# Antibody Fv variants against a fission yeast Cx9C protein

The binder covers a surface of helices and connecting loops on mitochondrial Cx9C motif-containing protein 4 from Schizosaccharomyces pombe. The site runs from a glutamine-rich helix near the N terminus, across a loop containing histidine and proline, to a later helix bearing basic side chains. None of these binders has been made or assayed, so all structures and binding effects are predictions.

Target sequence: MVDCQKEACNLQSCIQRNQYNQGNCEKFVNDLLLCCKRWYDKNSLTGNEAPHTCPELKPLLRQLSSRNLT

Starting Fv: VH: QVQLVQSGAEVKKPGASVKVSCKGSGYTFTVALIHWVRQAPGQRLEWIGEIFPANGIARYNQKFKGRVTLTVDISASTAYMELSSLRSEDTAVYYCARFNYLTPEKAIWGQGTLVTVSS VL: DVVMTQSPLSLPVTPGEPASISCRSSQSLDDSEGLNNLNWYLQKPGQSPQLLIYGISDRRSGVPDRFSGSGSGTDFTLKISRVEAEDVGVYYCMQALGALRTFGQGTKVEIK

The two are predicted to dock like this:
């Protein structure tokens, strides 16, 4: 089941080992955002609530676009 | 229903310690940060620290470092904040809150726990 | 530490009129990576804080569109286009840049 928990844990672990500097963790940010996009792609018509590890769709798409990950 | 339920109000004397609990339900407890924030009467909200339940790693506002300890009990889906060497200035409502780096819109707050420090 | 300064600290308003709250940070909150570092909370009397706006300008689901946020760098604004009775309470900006979370002093909005 795509729920992006692993990606969320990986991001948090990176932030923690990099003294809470998000700039050193961009791969893990991208991995989480892409995982969440896959969730929305599979669940766009299901009515299921997105995982709490995932942004809402609008801010997700904005972040993906700004990172050229669309 | 997603919620955070905190332990009840506490009255303490200066020099004592207090331990406030925060039970999370309705979501996957291990992968959401738990933050602690307090509000003294008439004062602004003040961030105390955060803990990531999956690995138990916490960080603290330096103002409280040495006096505050954040812990979790994963099996009980419960976070704890312990504050030692209490002073009257520590009288406040203490809140726990869930929010992660990329999902501030998913924030939820506990109901608050009043801690009163008086002689 | 990033200091957050709000103005005004007290804002009496007439129902139906607009309100505007300013928040200034001691350091730029810009994030070239697209991460959101400035949020707005409302604490209604006797309640826990509730999130209104995240990422400078995004409304949380269920927040009325009369609330809007804007700004960049060190200067941020929350606007309420038409204040209603249920909007009373204390509004806080909060920054989440780096290792520390800090709140502004709060702006008390009340009906005059």
């Amino acid at each position: 089941m795509v729920d992006c928990q692993k990606e969320a844990c990986n991001l948090q672990s990176c932030i923690q080992r990099n003294q809470y500097n998000q700039g050193n963790c961009e791969k893990f940010v991208n991995d989480l955002l892409l995982c969440c996009k896959r969730w929305y792609d599979k669940n766009s018509l299901t009515g299921n609530e997105a995982p709490h590890t995932c942004p809402e769709l609008k801010p997700l798409l904005r972040q993906l676009s700004s990172r050229n990950l669309t | 229903q997603v919620q955070l339920v905190q332990s009840g109000a506490e009255v303490k004397k200066p020099g004592a310690s207090v331990k406030v609990s925060c039970k999370g339900s309705g979501y996957t407890f291990t992968v959401a940060l738990i933050h602690w924030v307090r509000q003294a009467p008439g004062q602004r909200l003040e961030w105390i620290g955060e803990i990531f339940p999956a690995n138990g790693i916490a960080r603290y506002n330096q103002k409280f470092k040495g006096r505050v300890t954040l812990t979790v009990d994963i099996s009980a889906s419960t976070a704890y904040m312990e504050l030692s060497s209490l002073r009257s200035e520590d009288t406040a409502v203490y809140y726990c809150a869930r929010f992660n780096y990329l999902t501030p819109e998913k924030a939820i707050w506990g109901q608050g726990t009043l801690v009163t420090v008086s002689s | 530490d990033v200091v957050m300064t709000q103005s005004p600290l007290s804002l009496p308003v007439t129902p139906g009129e607009p309100a505007s709250i300013s928040c200034r940070s001691s350091q730029s909150l810009d994030d070239s990576e697209g991460l959101n570092n400035l949020n707005w909370y409302l604490q209604k009397p006797g309640q826990s804080p509730q999130l209104l706006i995240y990422g400078i300008s995004d409304r949380r689901s269920g927040v009325p569109d009369r609330f809007s946020g804007s700004g960049s760098g060190t200067d941020f604004t929350l606007k309420i286009s038409r204040v209603e009775a249920e909007d009373v309470g204390v509004y806080y900006c909060m920054q989440a840049l780096g290792a520390l979370r800090t709140f502004g002093q709060g702006t008390k909005v009340e009906i005059k």

Numbering is sequential along each chain. Binder residues are marked heavy or light, and unmarked residues belong to the target. Each variant is built on the incumbent, the best design so far, and compared with it.

## Heavy T103V/K106R and light D58Y

Heavy T103 hydrogen-bonds to the H52 backbone and rests against C54 and P55. Heavy K106 bonds to the P51 and C54 backbones and forms a salt bridge with E56, while light D58 pairs with R62.

With these replacements, the binder is expected to bind more tightly, and the variant becomes the incumbent. The valine keeps only the packing. The arginine bonds to Y40 and the C54 and P55 backbones, and the tyrosine lies against P59. Light Y54 and light S61 also gain hydrogen bonds to E56. The new contacts may together outweigh the lost salt bridges.

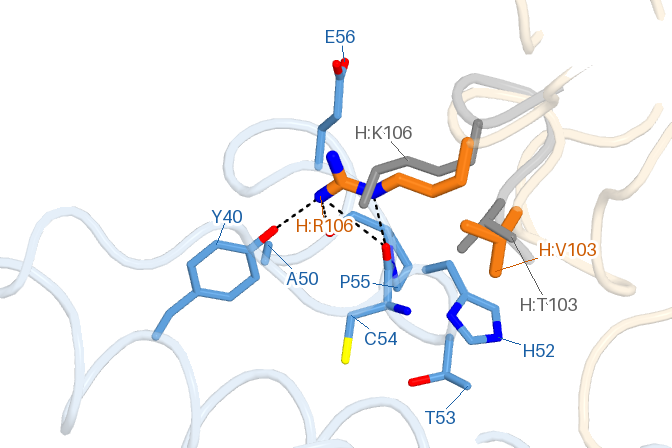
Heavy K106R and heavy T103V near H52, C54, P55 and E56, with old side chains gray, new ones orange and target residues blue. Here and below, any dashes link polar atoms that lie close in one sampled model; some don't hold up in repeat predictions, and the text doesn't count them.

## Heavy L33F/N100L and light E33L/R101L

Heavy L33 touches Q12, and heavy N100 only grazes A8 and T53. Light E33 sits near the similarly charged E26, while light R101 has no lasting target contact.

The predicted effect on binding is favorable, and all four replacements carry forward. The phenylalanine spans Q12, Q16 and Y20, heavy L100 meets Q12, and light L33 lies against Q22 and E26. Broader nonpolar coverage and relief of charge repulsion are plausible reasons, though their shares cannot be separated.

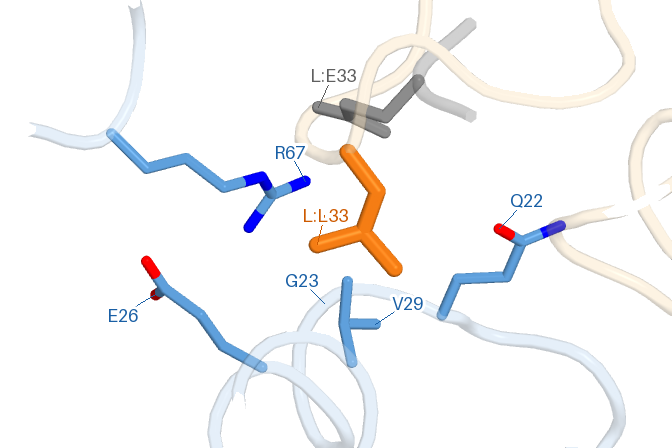
Light E33L beside Q22, E26 and R67.

## Heavy A54F/A107I and light R60K

Heavy A54 scarcely reaches C9, light R60 scarcely reaches E56, and heavy A107 makes no steady contact.

Predicted affinity improves slightly, making this the incumbent. The phenylalanine settles against C9 and the lysine forms a salt bridge with E56, while the isoleucine stays off the target. Lost contacts from heavy Y27 and heavy R98 to H52 may offset part of the gain.

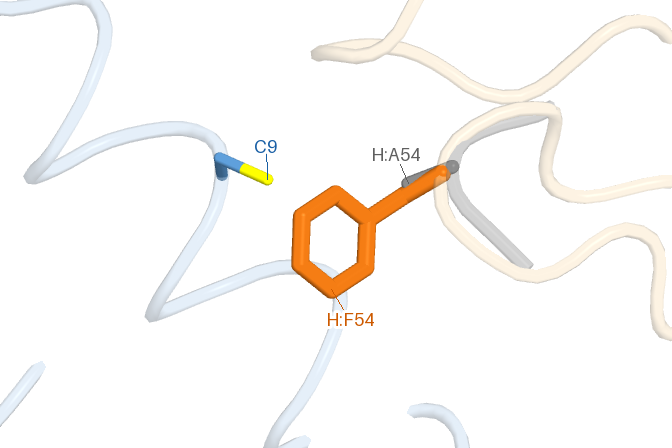
Heavy A54F beside C9.

## Heavy L100H and light L35N/K60R

Heavy L100, in CDR-H3, rests on Q12. Light L35 touches Q63, and light K60 pairs with E56.

These replacements leave a weaker binder in the prediction, so the incumbent stays. The histidine still meets Q12 and bonds to the A8 backbone, and the asparagine bonds to R62, but the arginine loses the salt bridge. The new hydrogen bonds may not repay the cost of stripping water from polar groups placed where leucines sat.

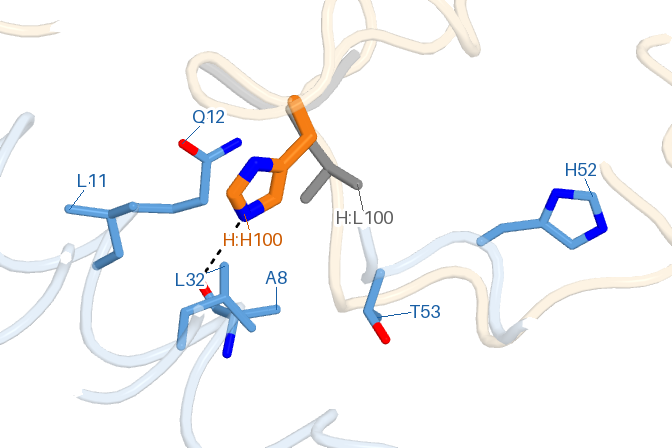
Heavy L100H among A8, L11, Q12 and T53.

## Heavy F54A/R106K and light Y58D

In the incumbent, heavy F54 covers C9, and heavy R106 touches H52 and bonds to the C54 backbone. Light Y58 lies along K58 and P59 and bonds to R62.

With these starting residues restored, the binder is expected to bind about as tightly, and the incumbent is kept. The alanine hardly reaches C9, but the lysine and aspartate recover their salt bridges to E56 and R62. Charge pairing seems able to stand in for the lost packing.

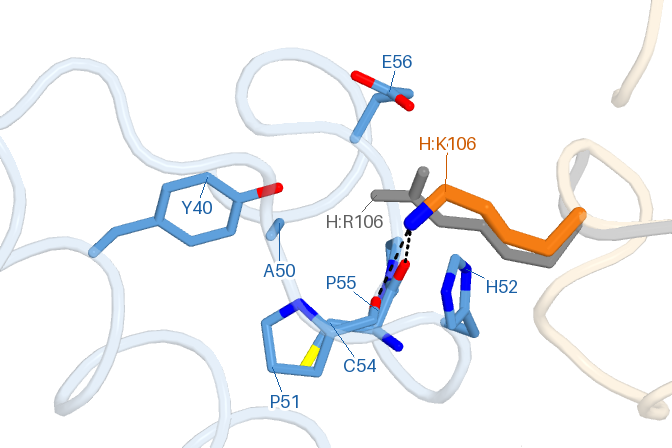
Heavy R106K beside P51, H52, C54 and E56.

## Heavy T28I and light S32Q/A96T

Heavy T28, in CDR-H1, hydrogen-bonds to Q5. Light S32 has no steady partner, and light A96 brushes Q22.

The computed effect is roughly neutral, and nothing carries forward. The isoleucine packs against Q5 without the hydrogen bond, the glutamine grazes G23, and light T96 bonds to Q22 through its backbone. These small exchanges probably cancel.

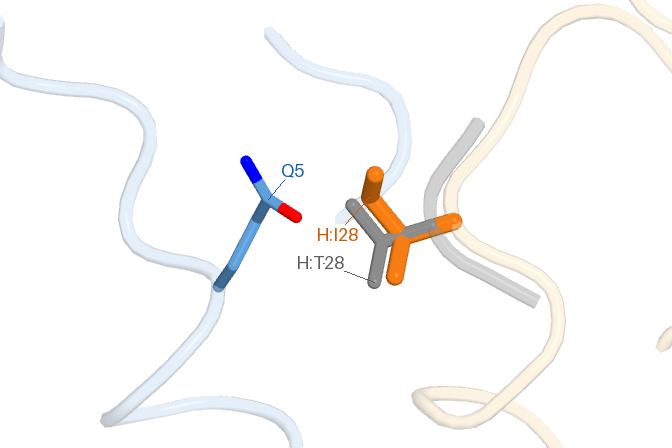
Heavy T28I beside Q5.

## Heavy Y101F and light Y58N/K60R

Heavy Y101 lies against I15 and Y20, with its backbone bonded to Q12. Light Y58 contacts K58, P59 and R62, and light K60 pairs with E56.

Predicted affinity worsens, and the incumbent stands. The phenylalanine preserves the tyrosine's contacts. The asparagine keeps the R62 bond but gives up the packing, and the arginine barely reaches E56. The visible losses are mainly on the light chain, although removing the heavy Y101 hydroxyl could also matter.

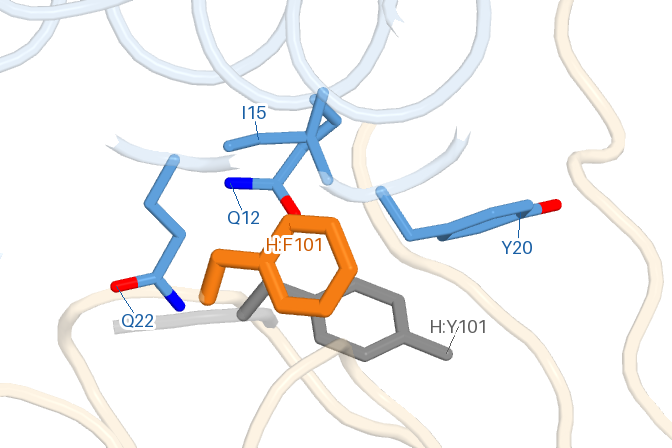
Heavy Y101F among Q12, I15, Y20 and Q22.

## Heavy R98N/Y101P and light Y58F

Heavy R98 bonds to the H52 backbone, and heavy Y101 contacts Q12, I15 and Y20. Light Y58 bonds to R62 while resting on K58 and P59.

The replacements leave a binder predicted to be about equally good, and they are not adopted. The asparagine bonds to H52, the proline fits against Q12 and I15, and the phenylalanine covers K58, P59 and R62. Each keeps part of its predecessor's role, which may explain the tolerance.

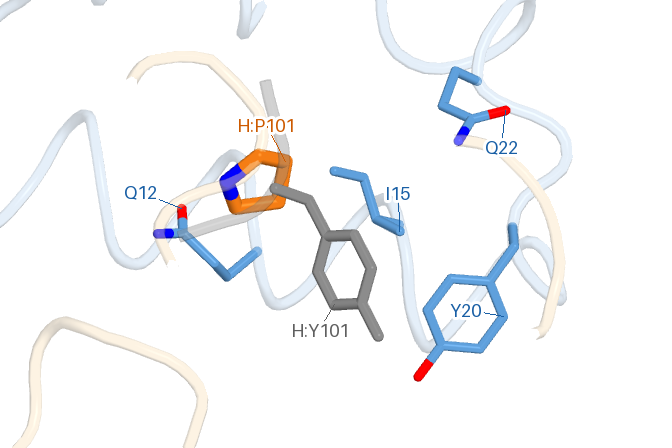
Heavy Y101P among Q12, I15, Y20 and Q22.

## Heavy T28S/E50S/R98H/L100T

Heavy T28 bonds to Q5, heavy E50 to Y20 and heavy R98 to the H52 backbone. Heavy L100 rests on Q12.

With this set, the binder is expected to bind less tightly, so the incumbent remains. Heavy S28 and heavy H98 still bond to Q5 and H52, respectively. However, heavy S50 leaves the target, heavy T100 only skims Q12 and T53, and Y20 also loses heavy F33 and heavy R59. Thinner coverage of Q12 and Y20 is a likely cause.

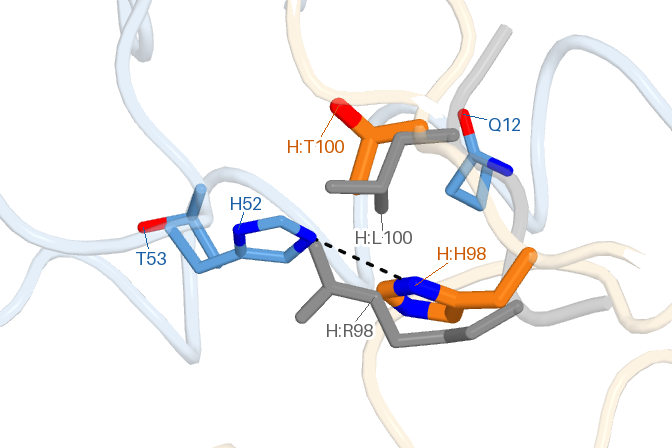
Heavy L100T and heavy R98H near Q12, H52 and T53.

## Heavy T30W/R59L/V103S

Heavy T30 grazes C9, heavy R59 lies against Y20, and heavy V103 sits on P55.

The modelled effect is about neutral, leaving the incumbent in place. The tryptophan covers Q5 and C9, the leucine meets Q16, and the serine makes only glancing contact from T53 to P55. Packing gained on the helix may balance packing lost on the loops.

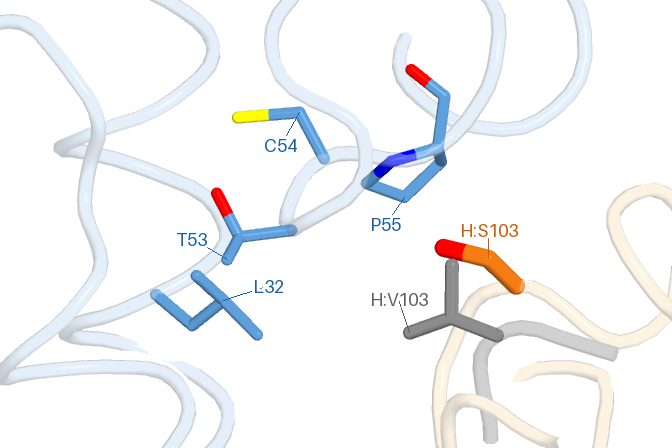
Heavy V103S near T53, C54 and P55.

## Heavy F54A and light Y58N/K60R

Heavy F54 covers C9. In CDR-L2, light Y58 contacts K58, P59 and R62, and light K60 pairs with E56.

Predicted affinity is roughly maintained, and the incumbent is unchanged. The asparagine holds the R62 bond, but the packing of both rings and the salt bridge are gone, so those contacts appear dispensable. The same light replacements fare worse alongside heavy Y101F, which casts suspicion on that phenylalanine, although its contacts offer no explanation.

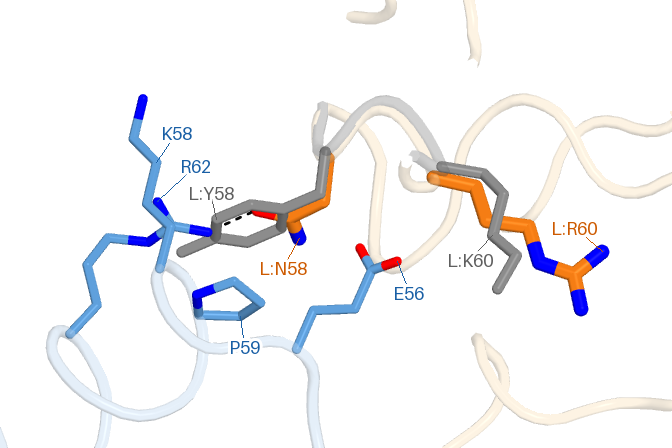
Light Y58N and light K60R near E56, K58, P59 and R62.

## Heavy F54G/I57N and light S32Y/Y58L

Heavy F54 touches C9, and heavy I57 lies against Q16. Light S32 has no steady contact, while light Y58 reaches K58, P59 and R62.

The result is predicted to be a slightly weaker binder and is set aside. The glycine loses C9, the asparagine keeps only its backbone bond to Q16, and the leucine hardly reaches the basic helix. Light Y32 gains contact with Q22 and G23, apparently too little to cover these scattered losses.

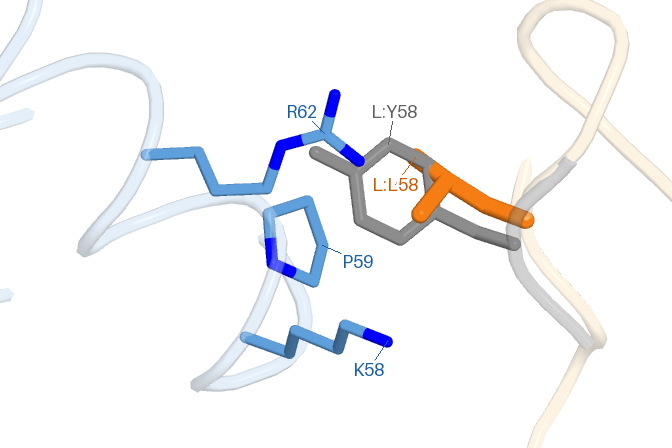
Light Y58L beside K58, P59 and R62.

## Heavy F33T/I57Q/R98G and light L97N

Heavy F33 spans Q12, Q16 and Y20, and heavy I57 also contacts Q16. Heavy R98 bonds to the H52 backbone, and light L97 brushes Q22.

With these replacements, the binder is expected to bind far less tightly, and none is kept. The threonine bonds to Q12 but lacks the ring's reach, the glutamine barely meets Q16, and the glycine leaves H52. The asparagine still only brushes Q22. Weakening the helix and loop contacts together probably contributes, and glycine may also loosen the base of CDR-H3.

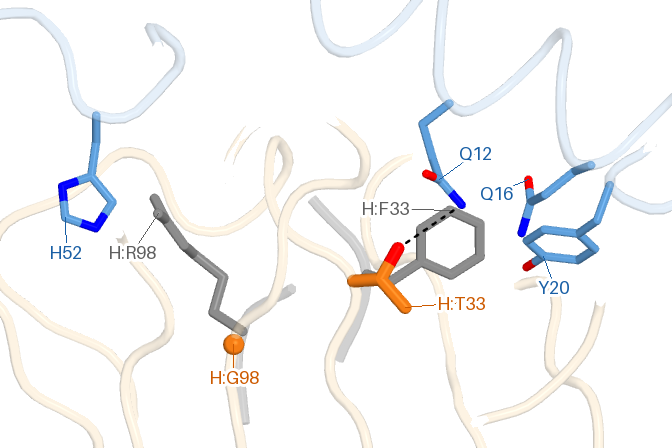
Heavy F33T and heavy R98G with Q12, Q16, Y20 and H52.

## Heavy E50L/E105K/R106L and light L33Q

Heavy E50 bonds to Y20, heavy E105 to the E56 backbone and heavy R106 to the C54 backbone. Light L33 rests on Q22.

The predicted effect is detrimental, and the incumbent holds. The new heavy side chains still pack against the target, but all lose those hydrogen bonds, and the lysine forms no salt bridge with E56. Light Q33 bonds to the Q22 backbone and, through its own backbone, to R67, which seems insufficient compensation.

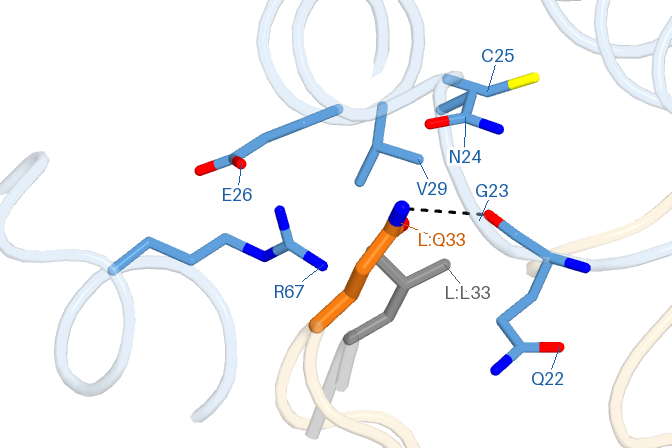
Light L33Q near Q22, E26 and R67.

## Heavy T30M/E105N and light N37S

Heavy T30 grazes C9, and light N37 has no steady contact. Heavy E105 lies against P55 and E56 and bonds to the latter's backbone.

Computed affinity is about the same, so the incumbent is retained. The methionine and serine stay off the target, while the asparagine touches E56 without the hydrogen bond. That bond alone therefore appears to contribute little.

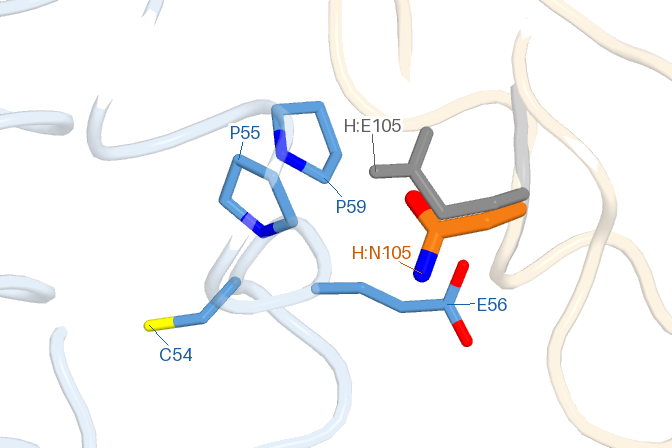
Heavy E105N beside P55 and E56.

## The design with heavy L33F/A54F/N100L/T103V/K106R/A107I and light E33L/D58Y/R60K/R101L

The best design overall combines the replacements of the first three variants. It is predicted to bind far better than the starting Fv, and its interface is modelled with confidence.

Final Fv: VH: QVQLVQSGAEVKKPGASVKVSCKGSGYTFTVAFIHWVRQAPGQRLEWIGEIFPFNGIARYNQKFKGRVTLTVDISASTAYMELSSLRSEDTAVYYCARFLYLVPERIIWGQGTLVTVSS VL: DVVMTQSPLSLPVTPGEPASISCRSSQSLDDSLGLNNLNWYLQKPGQSPQLLIYGISYRKSGVPDRFSGSGSGTDFTLKISRVEAEDVGVYYCMQALGALLTFGQGTKVEIK

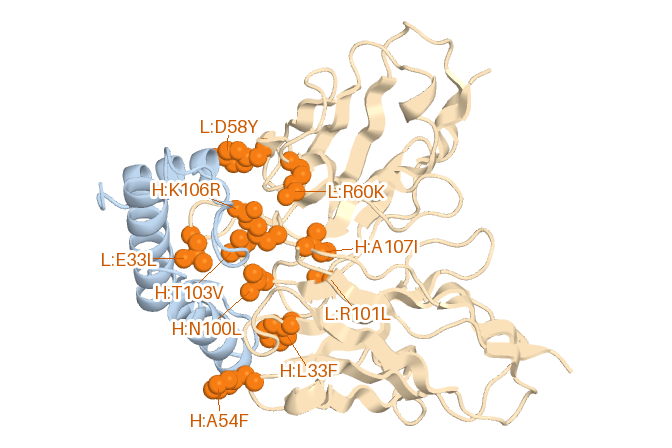
The final complex, with the target pale blue, the binder pale orange and side chains that differ from the start shown as orange spheres.

## What this target wants from a binder

The predictions favor broad packing over Q12, Q16 and Y20, with an aromatic ring at heavy 33 and leucine at heavy 100, supported by heavy F52 and heavy I57. They also favor keeping hydrogen-bonding side chains at heavy 50 for Y20, at heavy 98 for H52, and at heavy 106, where arginine or lysine reaches the C54 backbone. At light 33, near Q22 and the acidic E26, leucine appears preferable to glutamate. Heavy 28, 30 and 54 and light 58 accept more varied chemistry.

The predictions argue against polar residues at heavy 100, shrinking heavy 33 and 98 together, and removing several hydrogen bonds to Y20 and the C54–E56 loop at once. Because every variant combines replacements, each single-position preference remains an inference.